User: The target is a nucleotidyltransferase from Micromonosporaceae: MTSFLEHPGFKLLLGLGLSPEGFAVAGSGPLFARGWITDPGDVDVIARGATWDQVRELGQVDDAPFSRVKRVLLFDGQIEVLDGWFPEIWDVDGLIDDSDVIEGVRFVRLAVIAQTKKLLRRPRDELHLKVLAAHGWVG

The starting minibinder is: GFSKLSEKEKDKVIDEVIEKIEDPEKRESLEKWPRKLRVVYLAVHEGENEELIREAYREVFGRELQ

Structure prediction before any mutation:
């Protein structure tokens, strides 16, 4: 049985040794961790407080293209770490505190992921919205 | 061990492991990363075969990988 923990991006993420309460995986990762898609793309991570401060030192901090927050790309973009997630809509502490835990890793809840993909509507997001609907997550 | 090396010697040991990577684009990328990221990548991918890399990870992070 193949776990998301065997994916190269997740191995690198966990190798950073971050506090598990300081971050949650967002983007396509929550679908990948459930086995609903086969390729998560880059691993998107939201981080807060000391965890964000720790990772921002590891790369170049830039403006994120869509979510109106700061981000850093690690390992040539295999991991993207952001200091929030559409902050006019969601509070980062709420997103991390209310996340789902799968095999010890926090994942942003599917309702948030579905709403995010509906805001973005990129071709890959449209495909993932169909997957979410097939599992009972209509958006 | 790794902890007894000078900072210059530490970077040299890490770079010698990087030189063993067959993919030249990956080698070039790793050389641009800060030491912490290089050590994480190497520990994840080469740690079973490179005792000094496991020691480097332990020194940087204060614990064993996984």

Expert: The structures and binding effects here are computed, not measured, and may be mistaken.

User: In the binder, P34 rests against target L58, and V40, in helix 3, against target G15, L16 and F75. If a design with P34F and V40Q were built, would it bind better than the starting reference?

Expert: Probably not; it is predicted to fall far short. No reliable bound pose emerges. Glutamine may put a polar group into a greasy patch, and phenylalanine may reshape the loop, but their effects can't be separated.

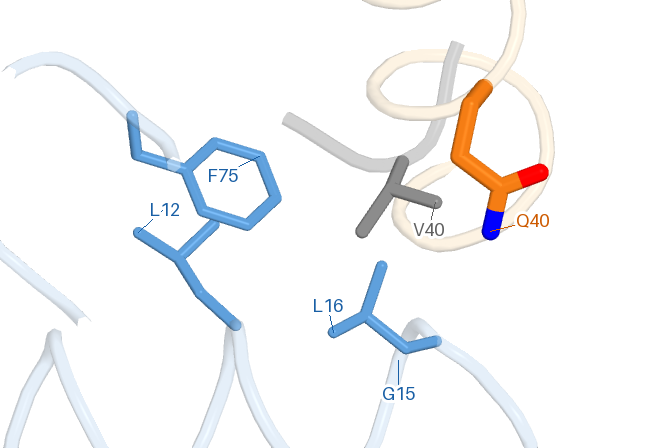
V40Q is overlaid on the earlier design's pose, with the old side chain gray, the new one orange, and target L12, G15, L16 and F75 blue. These views use one predicted model apiece and draw its polar contacts as dashes; some don't hold up in repeat predictions, and the text doesn't count them.

User: The binder's loop residue W33 lies against target F75 and D76 and hydrogen-bonds to D76, while its Y41 touches target L12 and F75. Good or bad for binding: W33Y with Y41L?

Expert: Very bad, by prediction, and the binder's placement becomes uncertain. Both side chains shrink, which may leave target F75 poorly covered.

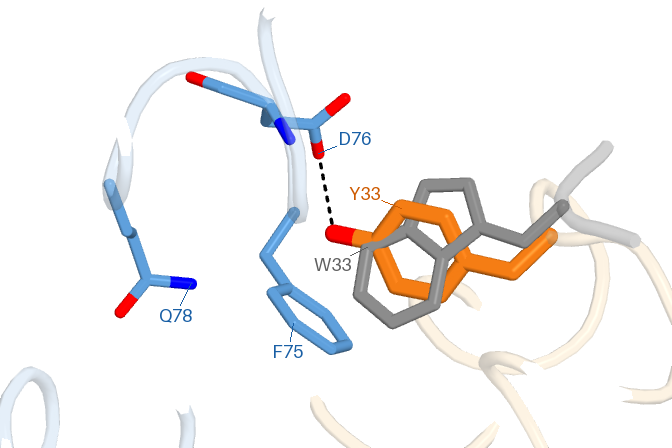
W33Y is shown with target F75, D76 and Q78.

User: In binder helix 2, K26 grazes target Q78 and S29 hydrogen-bonds to target D76. The binder's R63, in a loop, bonds to the backbone of target G17. With K26R, S29V and R63H, would this be a poorer binder?

Expert: Yes, a far poorer one is predicted. R26 makes no lasting contact, H63 only brushes G17, and V29 touches D76 without a hydrogen bond. Binder W33 loses its bond to D76 too. Depriving that carboxylate of two partners is a plausible cost.

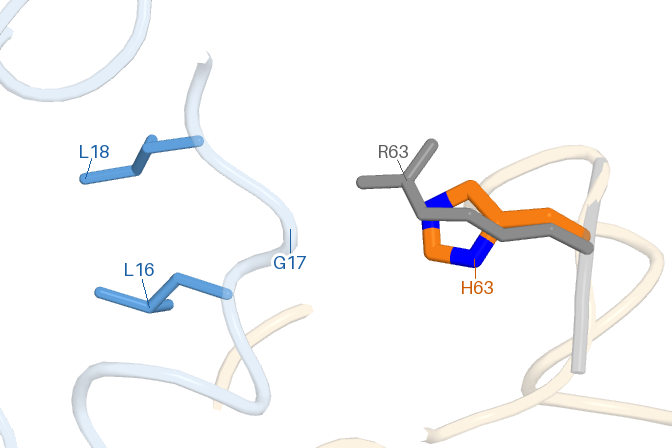
R63H is shown with target L16, G17 and L18.

User: Binder K36 leans on target L58, F61 in helix 4 meets target L16, and R63 bonds to target G17. After K36R, F61L and R63I, is binding more or less avid?

Expert: Apparently neither; predicted binding is about the same, and the reference stays. R36 still meets L58, L61 skims target G15 and L16, and I63 rests on G17. This suggests that neither the F61 ring nor the R63 hydrogen bond is indispensable.

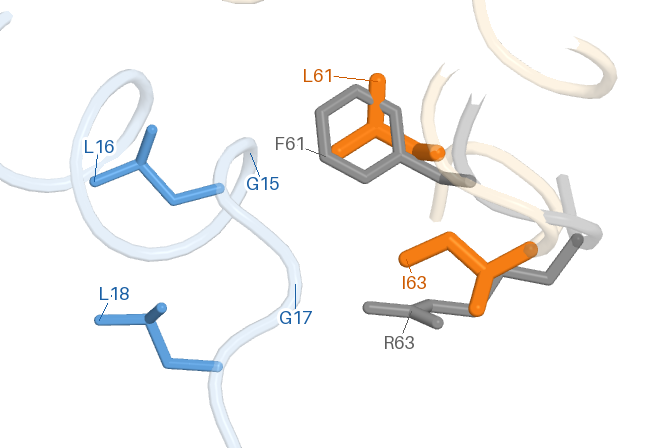
R63I and F61L appear beside target G15, L16, G17 and L18.

User: Binder S29 and R63 hydrogen-bond to target D76 and G17, respectively. Does S29V with R63L weaken or strengthen binding?

Expert: It greatly weakens predicted binding. L63 hardly reaches G17, V29 sits against D76, and binder W33 again loses its bond to D76. Both designs with S29V share this loss, hinting that the serine hydroxyl matters, though neither isolates it.

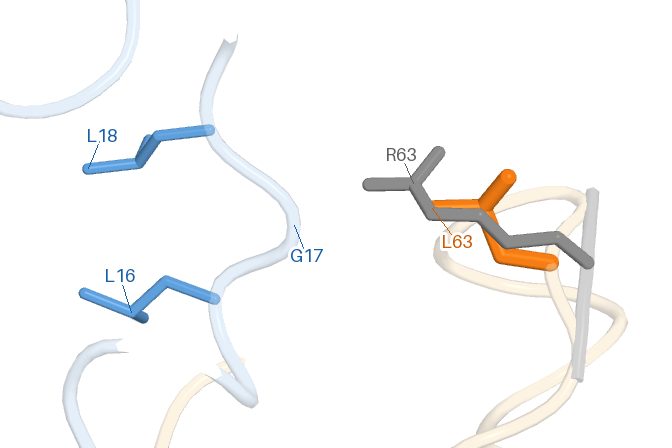
R63L appears beside target L16, G17 and L18.

User: Binder L37, in helix 3, nestles among target L58, L74 and F75, while S29 and R63 make those same hydrogen bonds. S29D, L37P and R63V: keep or toss, binding-wise?

Expert: Toss; computed binding worsens sharply, with no dependable pose. Proline could distort the helix, and aspartate could repel target D76.

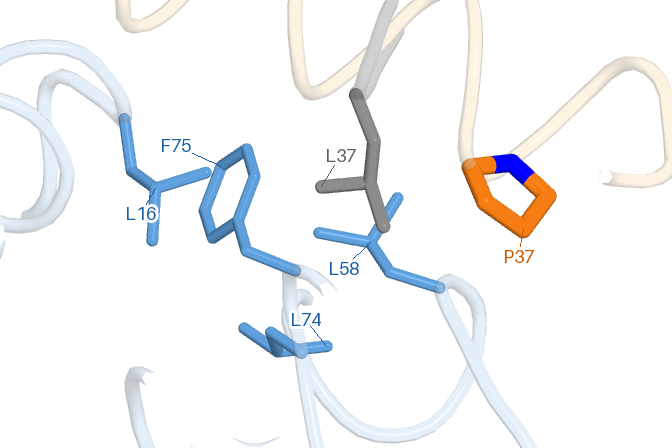
L37P is overlaid on the earlier design's pose, with target L16, L58, L74 and F75.

User: Binder W33, L37 and V40 all touch target F75, among other neighbours. Would a design with W33F, L37A and V40L beat the reference?

Expert: Probably not; it is expected to trail by a wide margin. Its contacts can't be assigned reliably. Alanine may leave a hollow, leucine may crowd target G15, and phenylalanine has no donor for target D76.

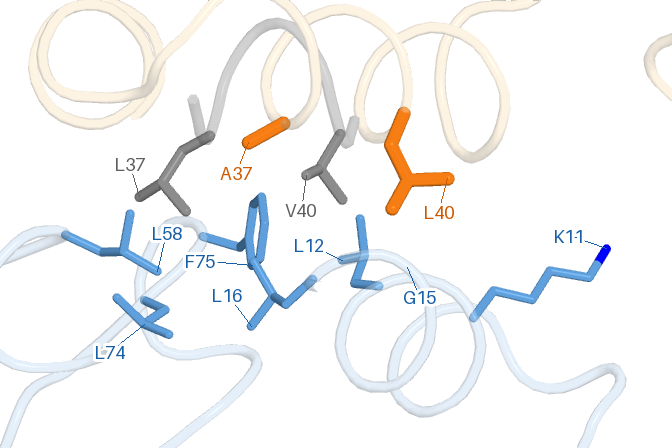
V40L and L37A are shown with target residues including G15, L16, L58 and F75.

User: Binder W33 covers target F75 and D76, and V40 fits against target G15, L16 and F75. Are W33Q and V40I good or bad for binding?

Expert: Bad, with a large predicted loss and no clear docking arrangement. Glutamine gives up the broad aromatic face, and isoleucine's extra carbon may not fit. Either could contribute.

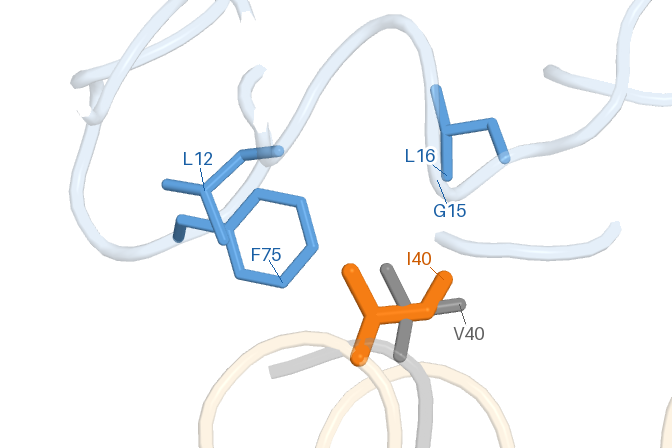
V40I is shown with target L12, G15, L16 and F75.

User: The binder's V17, in helix 1, and its loop residues I21 and E50 have no sustained contact with the target. Suppose V17I, I21V and E50N were present. Would it bind more poorly?

Expert: No, it is predicted to bind better, and this design becomes the reference. The new residues make no stable target contacts either, so contacts don't explain the gain. Altered internal packing or the removal of a negative charge might help.

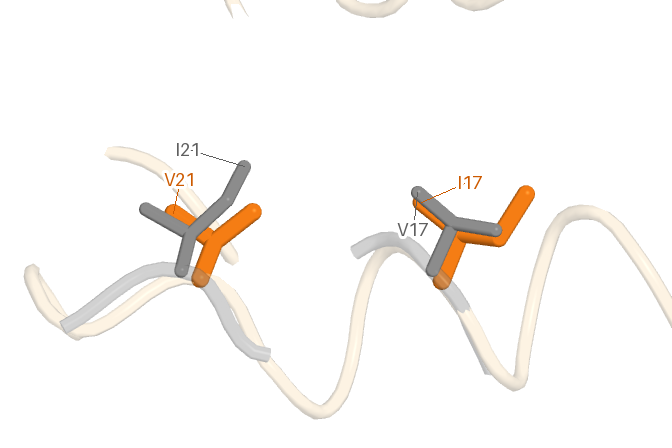
V17I and I21V are shown, with no target residue near enough to draw.

User: In this reference, binder E28 in helix 2 has no regular target partner, and W33 lies on target F75 and D76 without the hydrogen bond. After E28K and W33Y, does it bind more or less avidly?

Expert: Less avidly, the prediction suggests. Y33 touches both residues and even bonds to D76, while binder R63 loses a bond that the reference makes to the backbone of target L14. The smaller ring may cover F75 less well, but E28K could also matter.

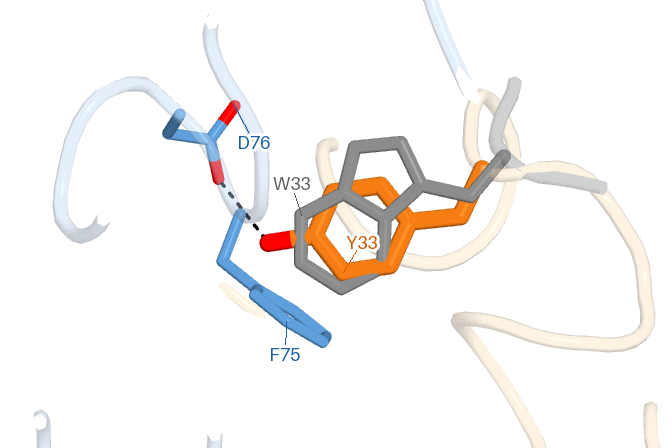
W33Y appears beside target F75 and D76.

User: On binder helix 3, K36 contacts target L58, and Y41 contacts target L12 and F75. Do K36T and Y41E weaken or strengthen binding?

Expert: They weaken modelled binding severely. T36 retains the L58 contact, but E41 only grazes L12 and F75. A carboxylate is probably a poor substitute for an aromatic ring on this nonpolar surface, although the edits aren't separated.

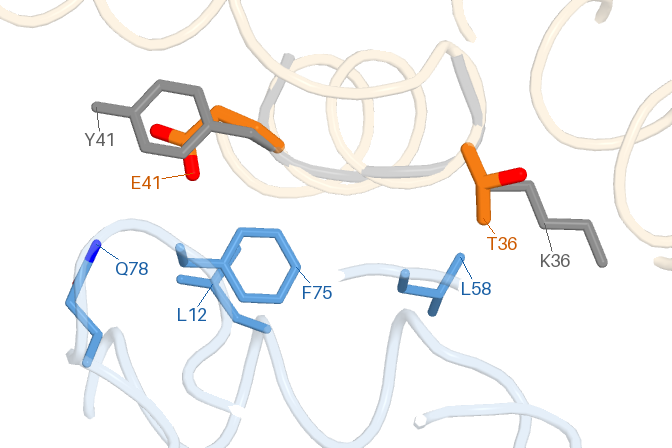
Y41E and K36T are shown with target L12, L58, F75 and Q78.

User: Binder E31, in helix 2, and E59, in helix 4, make no persistent target contact. For binding, keep or toss E31R with E59D?

Expert: Keep; predicted binding improves, and both join V17I, I21V and E50N in the reference. Neither R31 nor D59 settles against the target, so direct contacts offer no explanation. The more positive net charge is one possibility.

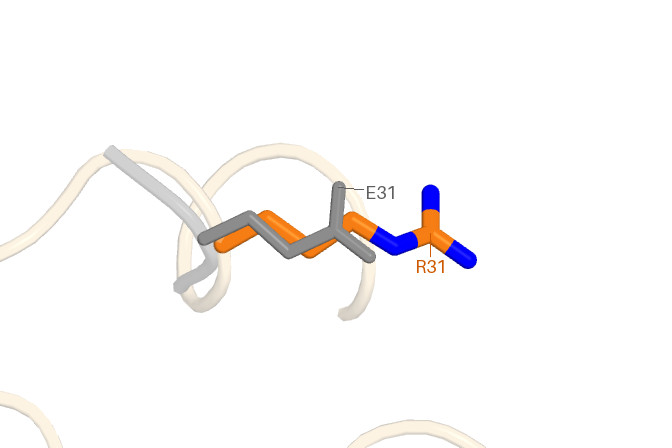
E31R is shown, with no target residue close enough to include.

User: Binder W33 now touches target F75 and D76 with its bond to D76 restored. Binder Y57 rests on target G15 and bonds to its backbone, and F61 meets target L16. Would W33Q, Y57T and F61L together outdo the reference at binding?

Expert: Probably not; the design is computed to fall well short. Q33 scarcely reaches F75 and D76, T57 loses steady contact, and L61 just brushes G15. Binder Y41 also leaves target L12. Binder K36 gains packing and a backbone hydrogen bond at L16, and R63 bonds to the G15 backbone, but these apparently can't make up for three aromatic rings.

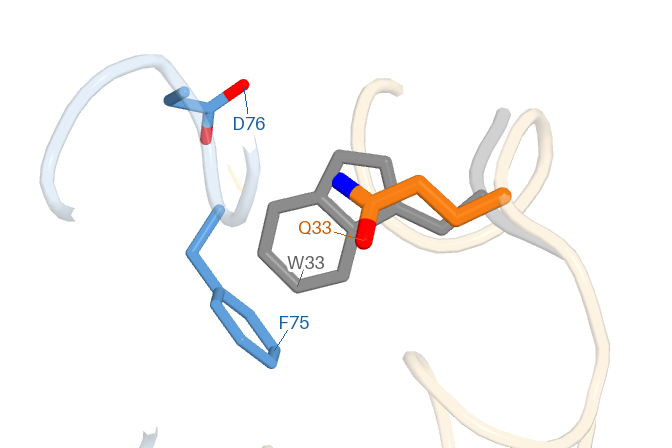
W33Q is shown with target F75 and D76.

User: Binder W33 engages target F75 and D76, K36 touches target L58, and F61 touches target L16. Good or bad for binding: W33F, K36L and F61K?

Expert: Bad, by a large predicted margin. F33 keeps the packing but lacks the D76 bond, L36 stays on L58, and K61 trades packing for a bond to the L16 backbone. Binder V40 also loses a contact that the reference makes with target L12. The new bond probably doesn't repay these combined losses.

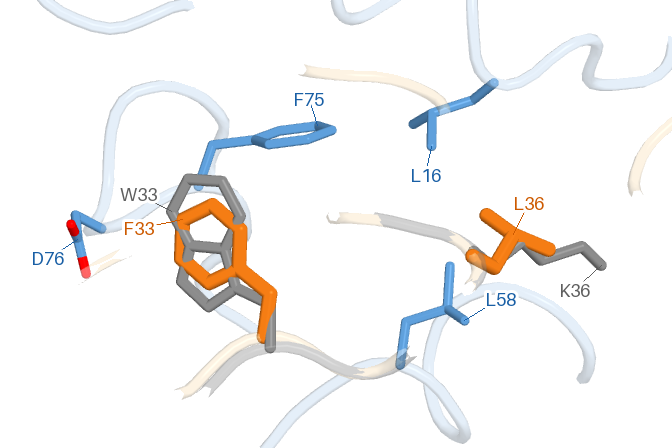
W33F and K36L appear with target L16, L58, F75 and D76.

User: Binder S29 and W33 both bond to target D76, W33 also covers target F75, and V44 in helix 3 sits against target K11 and L12. Would S29Q, W33I and V44R make a poorer binder?

Expert: Yes, a much poorer one is expected, and no trustworthy pose is found. The edits may disrupt both bonds to D76 while forcing a long, charged side chain into a spot suited to valine.

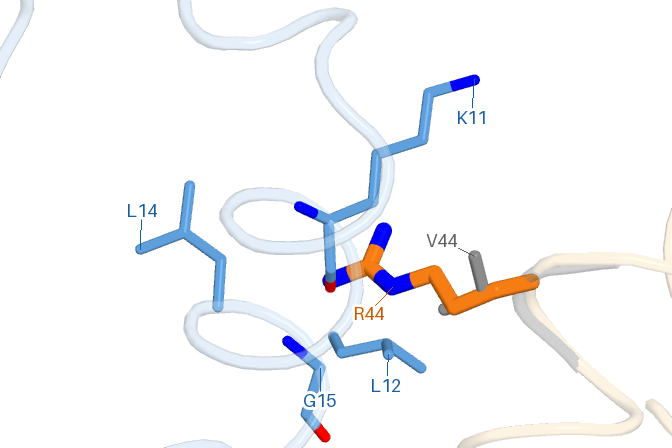
V44R is overlaid on the earlier design's pose, with target K11, L12, L14 and G15.

User: Binder K32, in helix 2, has no lasting target contact, while its neighbour W33 holds target F75 and D76. After K32R and W33Y, is binding more or less avid?

Expert: Less avid, it seems from the prediction. R32 finds no steady partner, Y33 preserves the packing and the D76 bond, and binder H45 gains contact with target L12. Those contacts don't explain the decline. Every design with W33Y fares worse, hinting that tryptophan's larger ring fits better, though the edit never appears alone.

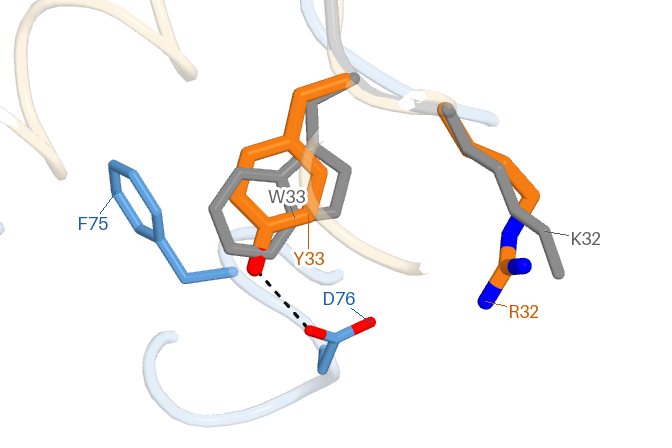
W33Y and K32R are shown with target F75 and D76.

User: Binder S29 bonds to target D76, L37 lies against target L58 and F75, and Y57 touches target G15 and bonds to its backbone. Do S29Q, L37R and Y57F weaken or strengthen binding?

Expert: They weaken it greatly in the prediction, leaving the pose unresolved. Arginine may bury a charge among hydrophobic residues, glutamine may be too long to replace serine, and phenylalanine lacks tyrosine's hydrogen-bonding hydroxyl.

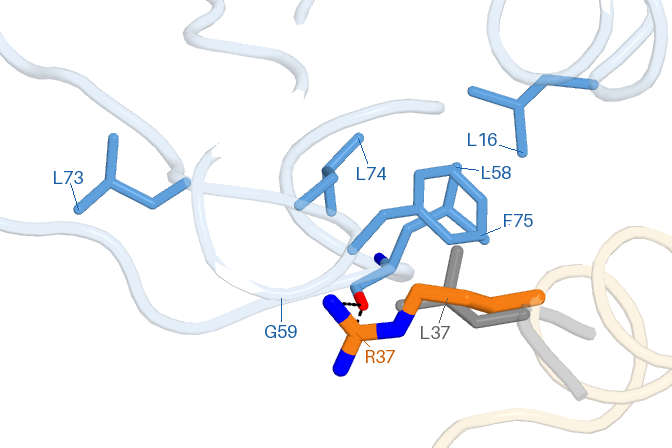
L37R is shown with target residues including L16, L58, L74 and F75.

User: Which design is best overall?

Expert: The one carrying V17I, I21V, E31R, E50N and E59D: GFSKLSEKEKDKVIDEIIEKVEDPEKRESLRKWPRKLRVVYLAVHEGENNELIREAYRDVFGRELQ

It is predicted to bind far better than the start, with a confidently modelled interface. None of the edited residues steadily touches the target, so their benefit is presumably indirect. The central contacts persist, binder K26 now forms a salt bridge with target D76, and binder V40 also reaches target L12.

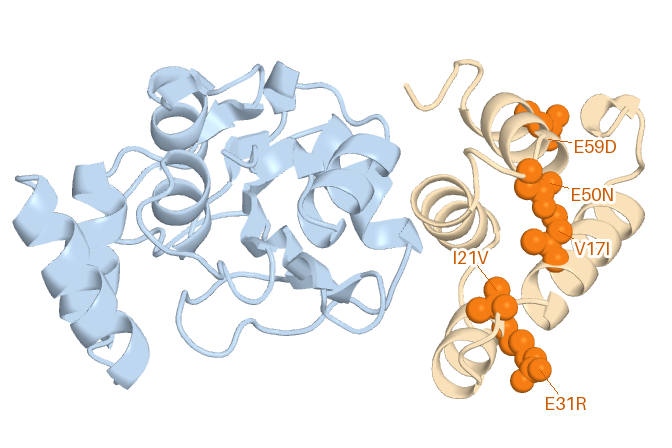
The whole final complex is shown with the target pale blue, the binder pale orange, and the side chains that differ from the start as orange spheres.

User: What does this target want from a binder?

Expert: The predictions favor nonpolar cover for target L12, L16, L58 and F75. Binder helix 3 supplies much of it, with leucine at 37, compact valines at 40 and 44, and an aromatic tyrosine at 41. Tryptophan at binder position 33 both covers F75 and bonds to target D76, whose other partners are the binder's small hydroxyl at 29 and positive charge at 26. Binder Y57 adds a hydrogen bond to the backbone of target G15.

Binder positions 36, 61 and 63 appear to tolerate some substitutions, and the predicted gains come from edits outside the contact surface. Because the edits come in groups, each position's preference is an inference. On that evidence, the predictions favor keeping W33 and the partners of D76, and avoiding charged or polar replacements, proline or changes in size at binder positions 37, 40, 41 and 44.